Mutations in a minibinder against Mycobacterial persistence regulator A

The target was Mycobacterial persistence regulator A from Nereida, or possibly one domain of it: MIGDKSMQKLLDEPSVIHEPTANTVTKKVLIVEDDPATQFMMAEFMDALGYSYELAEDGDICLDLLANESHRFALILMDIHMPKFSGIEASARIRDMQEDPPRNLPIYLMSADQNYHSPRAAHDLGLTGALPKPVHMGELDSLLGSYL

The starting minibinder had this sequence: SKKLKFTKKAAERILAFLRNHPKYADYSEEQWKEVEENLELFAKFSEKNPDLSEESFLEVVADISNGLPPSQMPDYLEEVLKKDKRRRQ

Backbone model:
Amino acid sequence: MIGDKSMQKLLDEPSVIHEPTANTVTKKVLIVEDDPATQFMMAEFMDALGYSYELAEDGDICLDLLANESHRFALILMDIHMPKFSGIEASARIRDMQEDPPRNLPIYLMSADQNYHSPRAAHDLGLTGALPKPVHMGELDSLLGSYL
Amino acid sequence: SKKLKFTKKAAERILAFLRNHPKYADYSEEQWKEVEENLELFAKFSEKNPDLSEESFLEVVADISNGLPPSQMPDYLEEVLKKDKRRRQ
Repeated sequence: MIGDKSMQKLLDEPSVIHEPTANTVTKKVLIVEDDPATQFMMAEFMDALGYSYELAEDGDICLDLLANESHRFALILMDIHMPKFSGIEASARIRDMQEDPPRNLPIYLMSADQNYHSPRAAHDLGLTGALPKPVHMGELDSLLGSYL
Repeated sequence: SKKLKFTKKAAERILAFLRNHPKYADYSEEQWKEVEENLELFAKFSEKNPDLSEESFLEVVADISNGLPPSQMPDYLEEVLKKDKRRRQ
């Protein structure tokens, strides 16, 4: 039985509205970044570009979100330098998870360090690619457009 | 273009974002007054320097949020501009 009045309205045309699945739900970008200025800039870019996103301010929050709600995310933008443990360590823990998703979700490393800017550097870590900092809106749009 | 512009209105939005951020939950109203003052100074600076890079924008906002004294802002912003011009070349 459908439990409330708003669900009943959605069922007026059931062929148009159905329960979301991983293939029919608008998926989000998970942005893992501890710096509030960078968080603000990324949020402004995402809002201006029209992409859905969620911020995780450290690796523990990222891992909790992925352990419990990984179906909500299409890809991860992972800052390398974070408190407690690095984005490289967080990414390695994601790659060791039993469930997929999130184990094989695309992960792009965000870093100002040129050593991590090449696709080869990311691939050597078992990751998808790199998004050099500072992040530029056009580069972000191009990257996200291939996933969303 | 879709370049982020740092205006007085943007400064108000950043201040609201920072005030609600858990990292700064223990900031006093005096510290917030300093942050607000510095964001307004930066907005005026940005209006005179519209080509300032996103990298420099992020560095300034981070330094303001982490406790940059307002008395240091004029010299600080002059150094930011010099560094930014070198980066853009």

All structures and outcomes here were computational predictions, and none was measured in an assay.

The first mutation, p.Arg13Gln, changed a helix 1 arginine that lay against target Phe40 and formed a salt bridge with target Glu44. The variant was predicted to bind less tightly than the reference, meaning the best design so far, here the starting one. It could not be placed reliably on the target. Glutamine has no charge to pair with a carboxylate, so loss of the salt bridge was the likely cause.

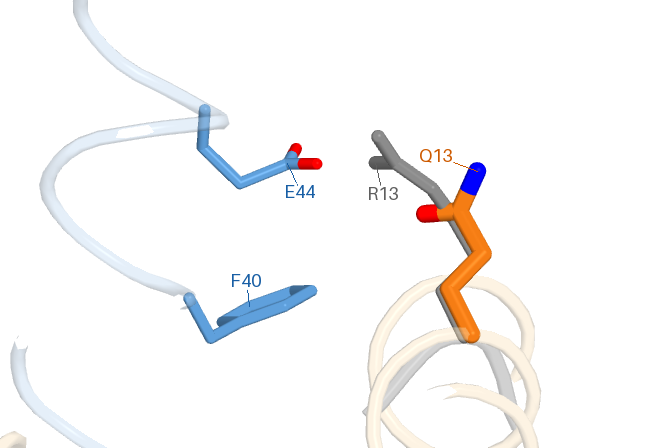
The p.Arg13Gln site on the reference pose, with the old side chain gray, the new one orange, and target Phe40 and Glu44 blue. Dashes in these pictures mark polar contacts in a single prediction; only those that persist from model to model count as bonds in the text.

In helix 3, p.Glu54Arg + p.Phe57Asn replaced a glutamate hydrogen-bonded to target His136 and a phenylalanine with no consistent target contact. In silico, affinity declined relative to the reference. The binding mode was uncertain. Charge reversal beside the histidine could have been responsible, though this pair alone could not separate the two effects.

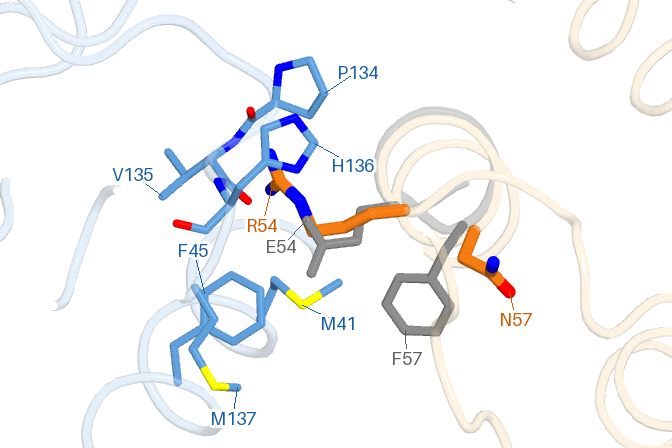
The p.Glu54Arg + p.Phe57Asn variant on the reference pose, near target Met41, Phe45, His136 and Met137.

Next came p.Phe57Asn alone, removing that same largely unengaged ring. Relative to the reference, predicted affinity was neither raised nor lowered, and the mutation was not kept. The binder shifted, but Asn57 found no lasting partner either. This pointed to Arg54 as the more likely liability in the preceding pair.

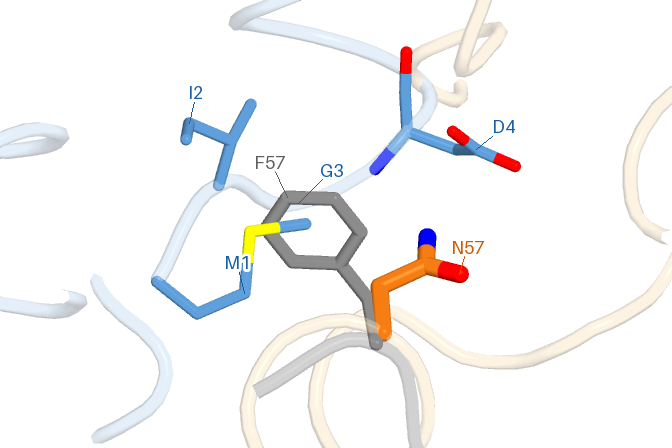
The p.Phe57Asn site, with the old binder laid onto the new pose, near target Met1, Ile2, Gly3 and Asp4.

The p.His21Tyr + p.Tyr24Asp variant altered two loop residues resting on target Pro36, of which His21 also hydrogen-bonded to target Gln39. The complex was predicted to be far weaker than with the reference. No dependable pose emerged. Aromatic rings stack well on proline, so aspartate may have been a poor substitute at 24, while tyrosine may have been too long to preserve the hydrogen bond at 21.

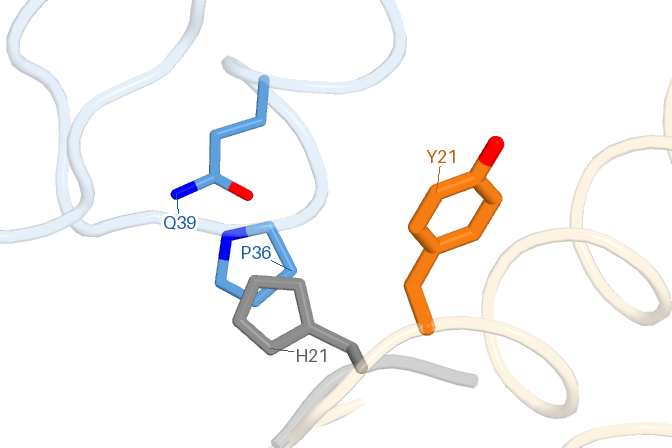
The p.His21Tyr mutation on the reference pose, with target Pro36 and Gln39.

With p.Ile14Glu + p.Glu55Met, the changes fell on an isoleucine touching target Phe40 and a glutamate lying against target Pro134. Computed affinity fell below that of the reference. The new contacts could not be assigned. A carboxylate pressed against a phenyl ring was a plausible penalty, but Met55 could also have contributed.

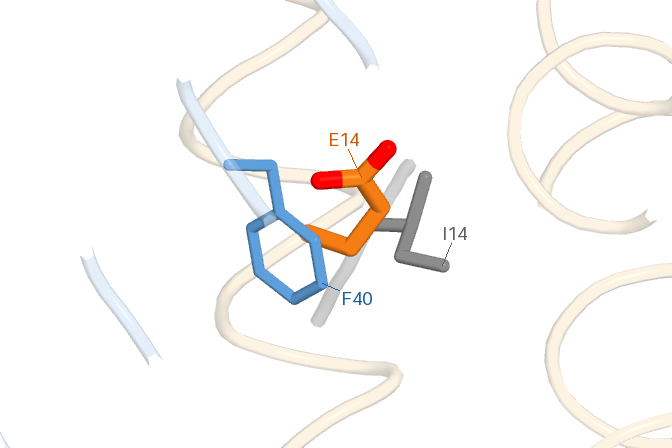
The p.Ile14Glu mutation beside target Phe40.

Then came p.Leu4Val + p.Glu55Asn, where the loop leucine had only grazed target Glu44 and Phe45, and the glutamate had met target Pro134. Relative to the reference, predicted affinity was lowered. The binder's position was poorly defined. Both replacements were shorter and might have fallen out of reach of their partners.

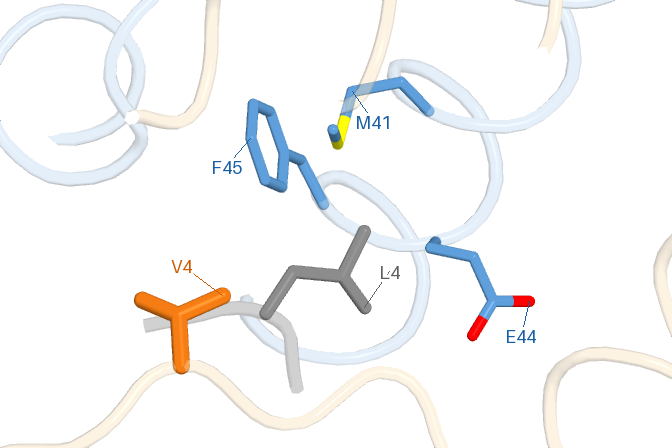
The p.Leu4Val mutation on the reference pose, with target Met41, Glu44 and Phe45.

In p.Tyr24His + p.Ala62Leu, the original tyrosine sat against target Pro36, and the helix 3 alanine made marginal contact with target Asp35 and Ala37. The variant was predicted to bind far less tightly than the reference. Without a trustworthy pose, the cause stayed open. Histidine offered the proline a smaller ring, and leucine may have shielded the target aspartate from water without giving it a polar partner.

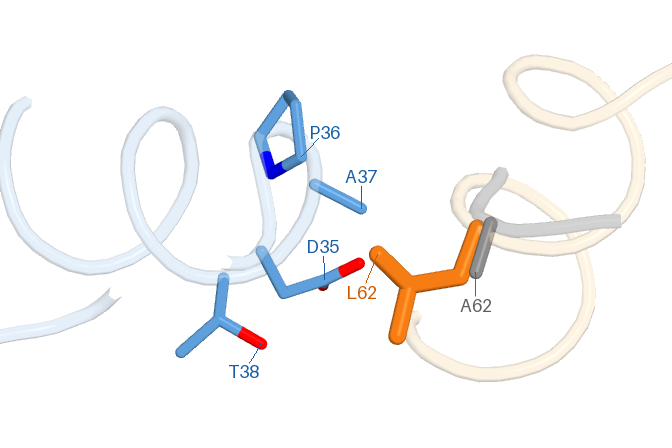
The p.Ala62Leu mutation on the reference pose, with target Asp35, Pro36, Ala37 and Thr38.

The p.Arg13His + p.Val61Thr pair replaced the arginine that engaged target Phe40 and Glu44 and a valine in contact with target Ala37. In silico, affinity dropped relative to the reference. The geometry was unresolved. Histidine, short and mostly neutral, probably could not sustain the salt bridge, and threonine would have brought a hydroxyl to a nonpolar contact.

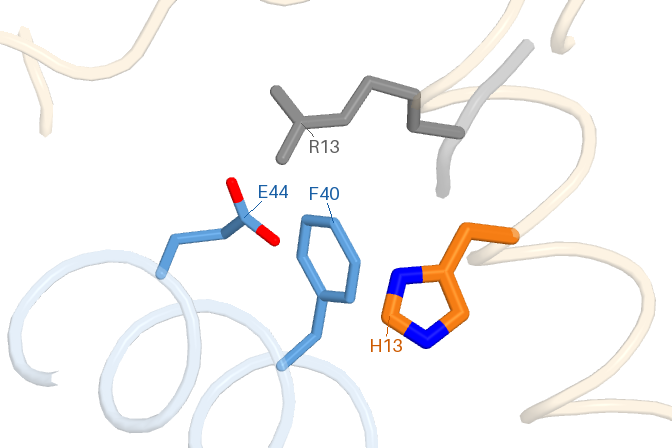
The p.Arg13His mutation with target Phe40 and Glu44.

Next was p.Leu18Phe + p.Ala62Arg, at two lightly engaged positions: Leu18 in helix 1 brushed target Pro36, and Ala62 just reached target Asp35 and Ala37. Predicted affinity was greatly raised, and this variant became the reference, carrying both mutations forward. Phe18 now settled against target Pro36 and Ala37, while Arg62 made a salt bridge to target Asp35 and a hydrogen bond to target Thr38. Each larger side chain apparently closed a gap with suitable chemistry, a ring for the nonpolar patch and a guanidinium for the polar groups that leucine at 62 could not have satisfied. Their separate shares of the gain were unknown.

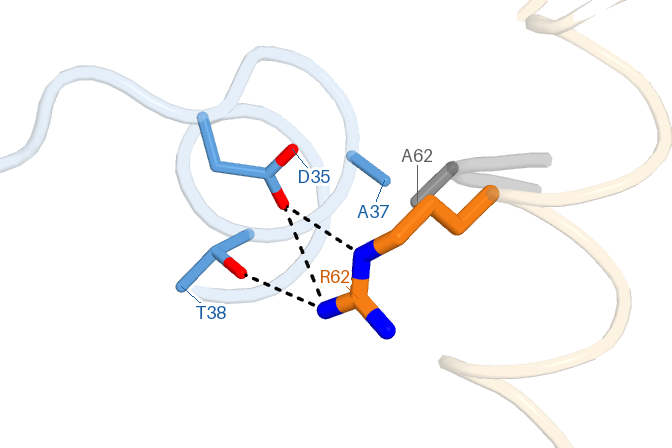
The p.Ala62Arg mutation with target Asp35, Ala37 and Thr38.

On that background, p.Arg13Leu + p.Phe17Ile replaced the arginine at target Phe40 and Glu44 and, one helical turn along, a ring spanning target Pro36, Gln39 and Phe40. The modelled complex was far weaker than with the reference. It had no well-determined arrangement. Losing a charge pair and a broad aromatic contact together probably undermined the hold of helix 1.

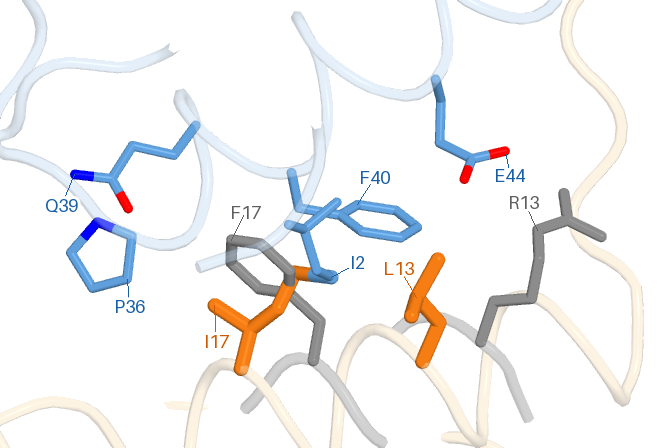
The p.Arg13Leu + p.Phe17Ile mutations with target Pro36, Gln39, Phe40 and Glu44.

The single mutation p.Phe17Leu changed only the ring that covered target Pro36, Gln39 and Phe40. Computed affinity declined relative to the reference. Leu17 still met target Gln39 and Phe40 but no longer reached the proline. Binder His21 lost its hydrogen bond to target Gln39, and target Phe40 lost contact with binder Arg13 while gaining it with binder Phe6. The ring at 17 therefore seemed both to bridge this patch and to keep its neighbours in register.

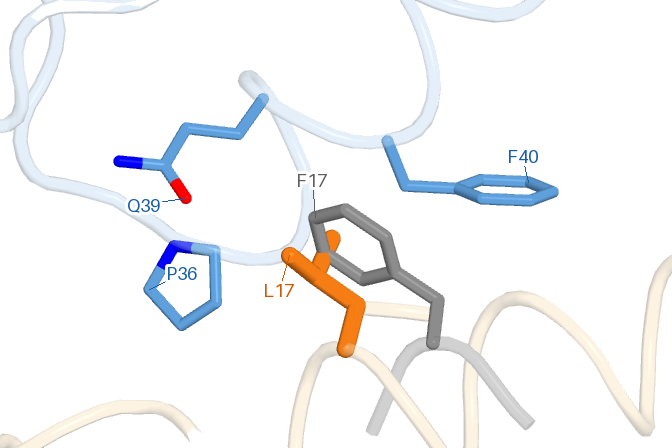
The p.Phe17Leu mutation with target Pro36, Gln39 and Phe40.

Earlier in helix 1, p.Ala10Tyr enlarged a residue that scarcely reached target Phe40. Relative to the reference, predicted affinity was essentially unchanged, and the alanine stayed. Tyr10 lay across target Phe40 and Glu44, but binder Leu4 lost its contact with target Glu44, as did binder Val61 with target Ala37. The new packing may simply have been offset by those losses.

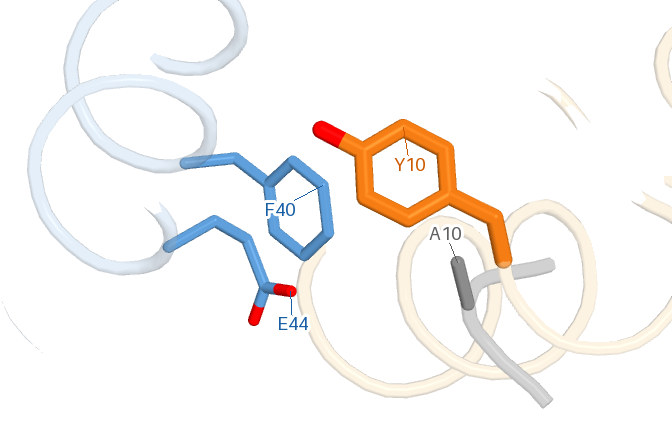
The p.Ala10Tyr mutation with target Phe40 and Glu44.

The p.Phe17Tyr + p.Glu55Arg variant added a hydroxyl to the ring over target Pro36, Gln39 and Phe40 and reversed the charge beside target Pro134. It was predicted to bind far less tightly than the reference. Yet Tyr17 kept the ring's contacts and added a hydrogen bond to target Gln39, and Arg55 still touched target Pro134. Only the contact of binder Val61 with target Ala37 disappeared, so the contacts did not explain a drop this large.

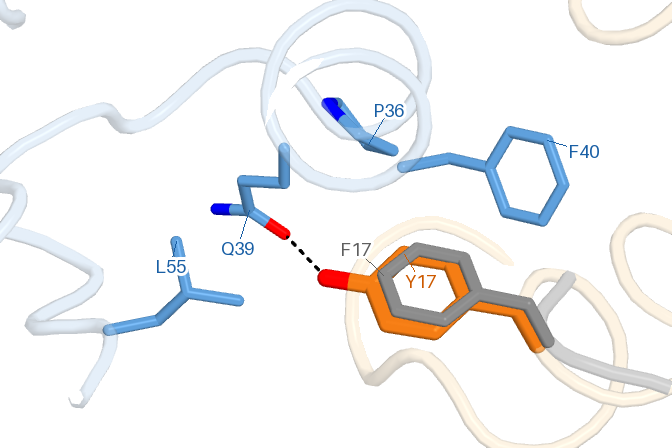
The p.Phe17Tyr mutation with target Pro36, Gln39, Phe40 and Leu55.

With p.Arg13Asn, a short amide replaced the arginine that leaned on target Phe40 and paired with target Glu44. In silico, affinity fell relative to the reference. Asn13 retained the contact with the target ring but made no salt bridge. Together with the glutamine variant, this suggested that the charge pair was what made arginine valuable here.

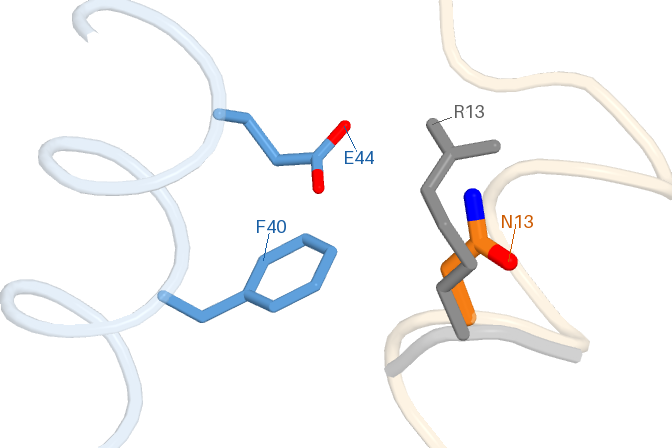
The p.Arg13Asn mutation with target Phe40 and Glu44.

Then p.Arg62Asp reversed the charge of the residue that bridged to target Asp35 and hydrogen-bonded to target Thr38. Relative to the reference, predicted affinity was sharply lowered. The binder could no longer be positioned with any certainty. Repulsion between carboxylates had probably replaced an attraction. That supported a positive charge at 62, although it did not show how much arginine had gained over alanine.

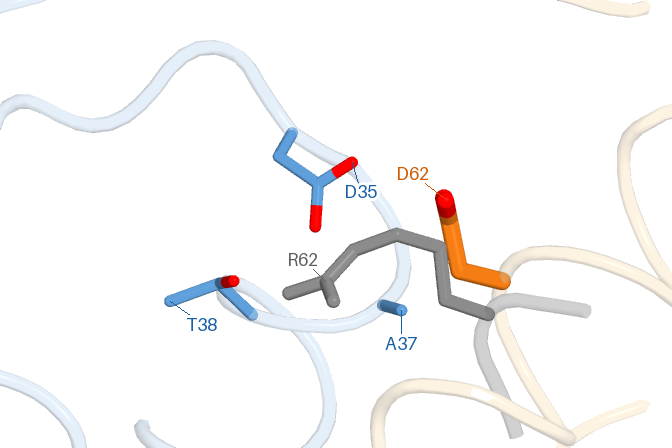
The p.Arg62Asp mutation with target Asp35, Ala37 and Thr38.

In p.His21Arg + p.Glu55Met, the outgoing histidine touched target Pro36 and hydrogen-bonded to target Gln39, while the glutamate rested on target Pro134. The complex was predicted to be weaker than with the reference. Met55 stayed on that proline, but Arg21 formed a salt bridge with target Glu57 and the pose moved. Binder Ala10 and Phe17 picked up target Leu11 and Ala43, respectively, and binder Arg13 left target Phe40 and hydrogen-bonded to the backbone of target Leu10. Binder Leu4 came away from target Glu44 and Phe45. The new interactions apparently did not repay the loss of the original fit.

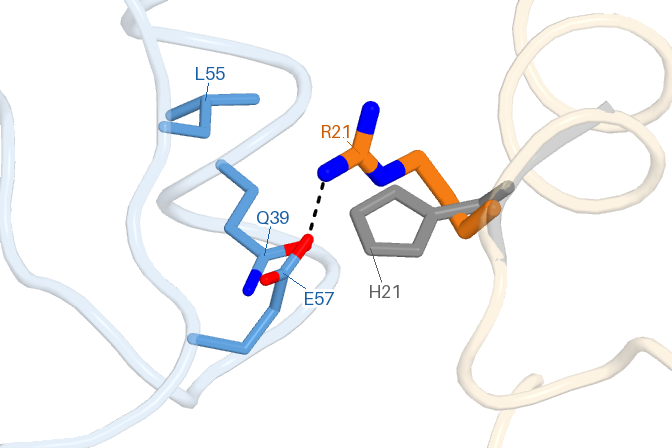
The p.His21Arg site, with the old binder laid onto the new pose, near target Gln39, Leu55 and Glu57.

The p.Glu54Tyr mutation removed a glutamate that, in the reference, lay against target Phe45 and hydrogen-bonded to target His136 and the backbone of target Met137. Computed affinity was on par with the reference, which was retained. In a shifted pose, Tyr54 nestled among target Met41, Phe45 and Pro134 without those hydrogen bonds, and binder Leu4 lost touch with target Glu44. Nonpolar packing seemed able to stand in for the polar bonds, a trade that arginine at this position may have been unable to make.

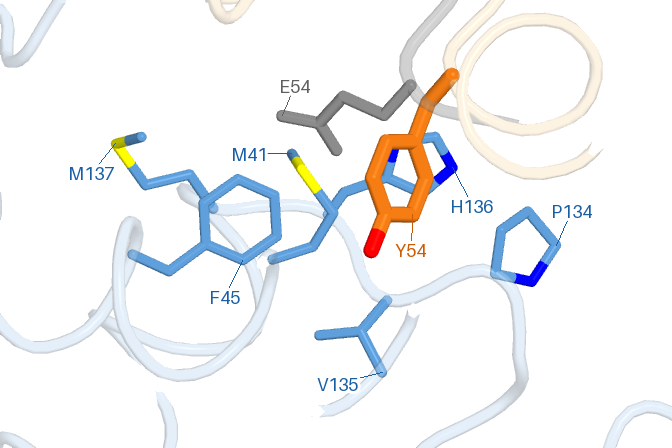
The p.Glu54Tyr mutation with target Met41, Phe45, Pro134, His136 and Met137.

Next came p.Arg13Ile + p.Ile14Phe, at adjacent residues that both touched target Phe40, with Arg13 also pairing with target Glu44. Relative to the reference, predicted affinity was lowered. Both new side chains met target Phe40, as did binder Phe6 and Phe18. Ile13 also reached target Met7, and binder Lys23 hydrogen-bonded to the backbone of target Asp34. The missing salt bridge may have outweighed these additions, though the extra bulk at 14 could have carried its own cost.

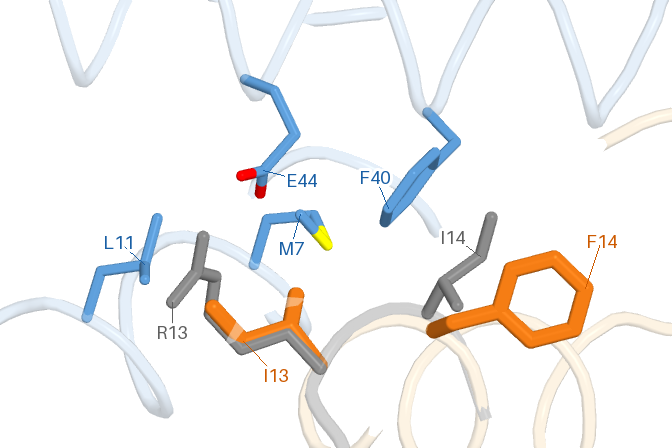
The p.Arg13Ile + p.Ile14Phe sites, with the old binder laid onto the new pose, near target Met7, Leu11, Phe40 and Glu44.

The p.Ile14Ala mutation cut the isoleucine against target Phe40 down to a methyl group. The variant was predicted to bind far more tightly than the reference and took its place. Ala14 still touched target Phe40, which now also met binder Phe6 and Phe18. Binder Arg13 gave up its contact with that ring but kept its salt bridge, and binder Val61 drew away from target Ala37. The smaller residue probably let the target ring seat itself among the binder's aromatics. Those two phenylalanines had also reached it in the preceding variant, but there with a bulky residue at 14 and no salt bridge at 13.

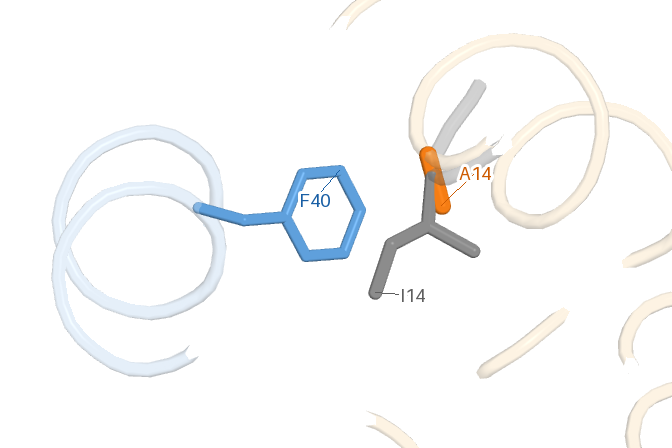
The p.Ile14Ala mutation beside target Phe40.

The best design overall, predicted to bind far more tightly than the start, carried p.Ile14Ala + p.Leu18Phe + p.Ala62Arg: SKKLKFTKKAAERALAFFRNHPKYADYSEEQWKEVEENLELFAKFSEKNPDLSEESFLEVVRDISNGLPPSQMPDYLEEVLKKDKRRRQ

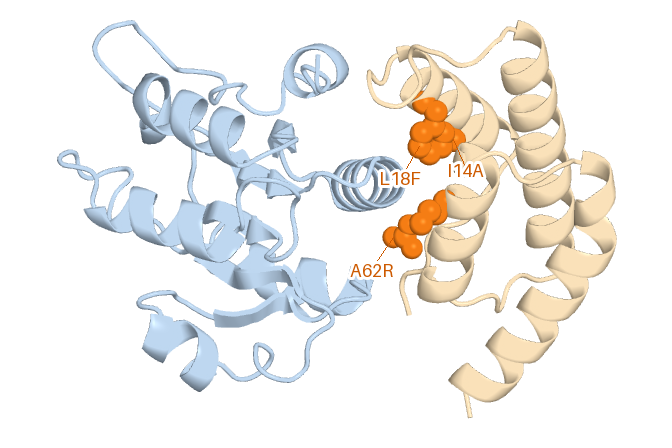
The whole final complex, with the target pale blue, the binder pale orange and the side chains that differ from the start as orange spheres.

Taken together, the predictions favored a binder that covered target Pro36, Ala37 and Phe40 with aromatic rings and flanked that patch with arginines. Binder Phe17 and Phe18 formed the centre, helped by Phe6, with a small residue at 14 apparently leaving room for target Phe40. Binder Arg13 paired with target Glu44, and binder Arg62 with target Asp35 and Thr38. In the binder's loop, His21 and Tyr24 supplied rings against target Pro36, and the histidine hydrogen-bonded to target Gln39. Binder Leu4, Phe57 and Leu58 gathered around target Met41, although Phe57 had been dispensable in the starting design. Binder position 54 accepted either a hydrogen-bonding glutamate or a well-packed tyrosine.

The predictions argued most directly against a neutral residue at binder position 13, an aliphatic one at 17, an acid at 62 and the bulk of isoleucine at 14. Arginine at 54, leucine at 62 and the replacements at 4, 21, 24, 55 and 61 appeared only in unfavorable pairs, so their individual costs were less certain. Extra contacts alone did not ensure higher predicted affinity, and the favored variants added theirs while preserving the existing salt bridges and aromatic cover.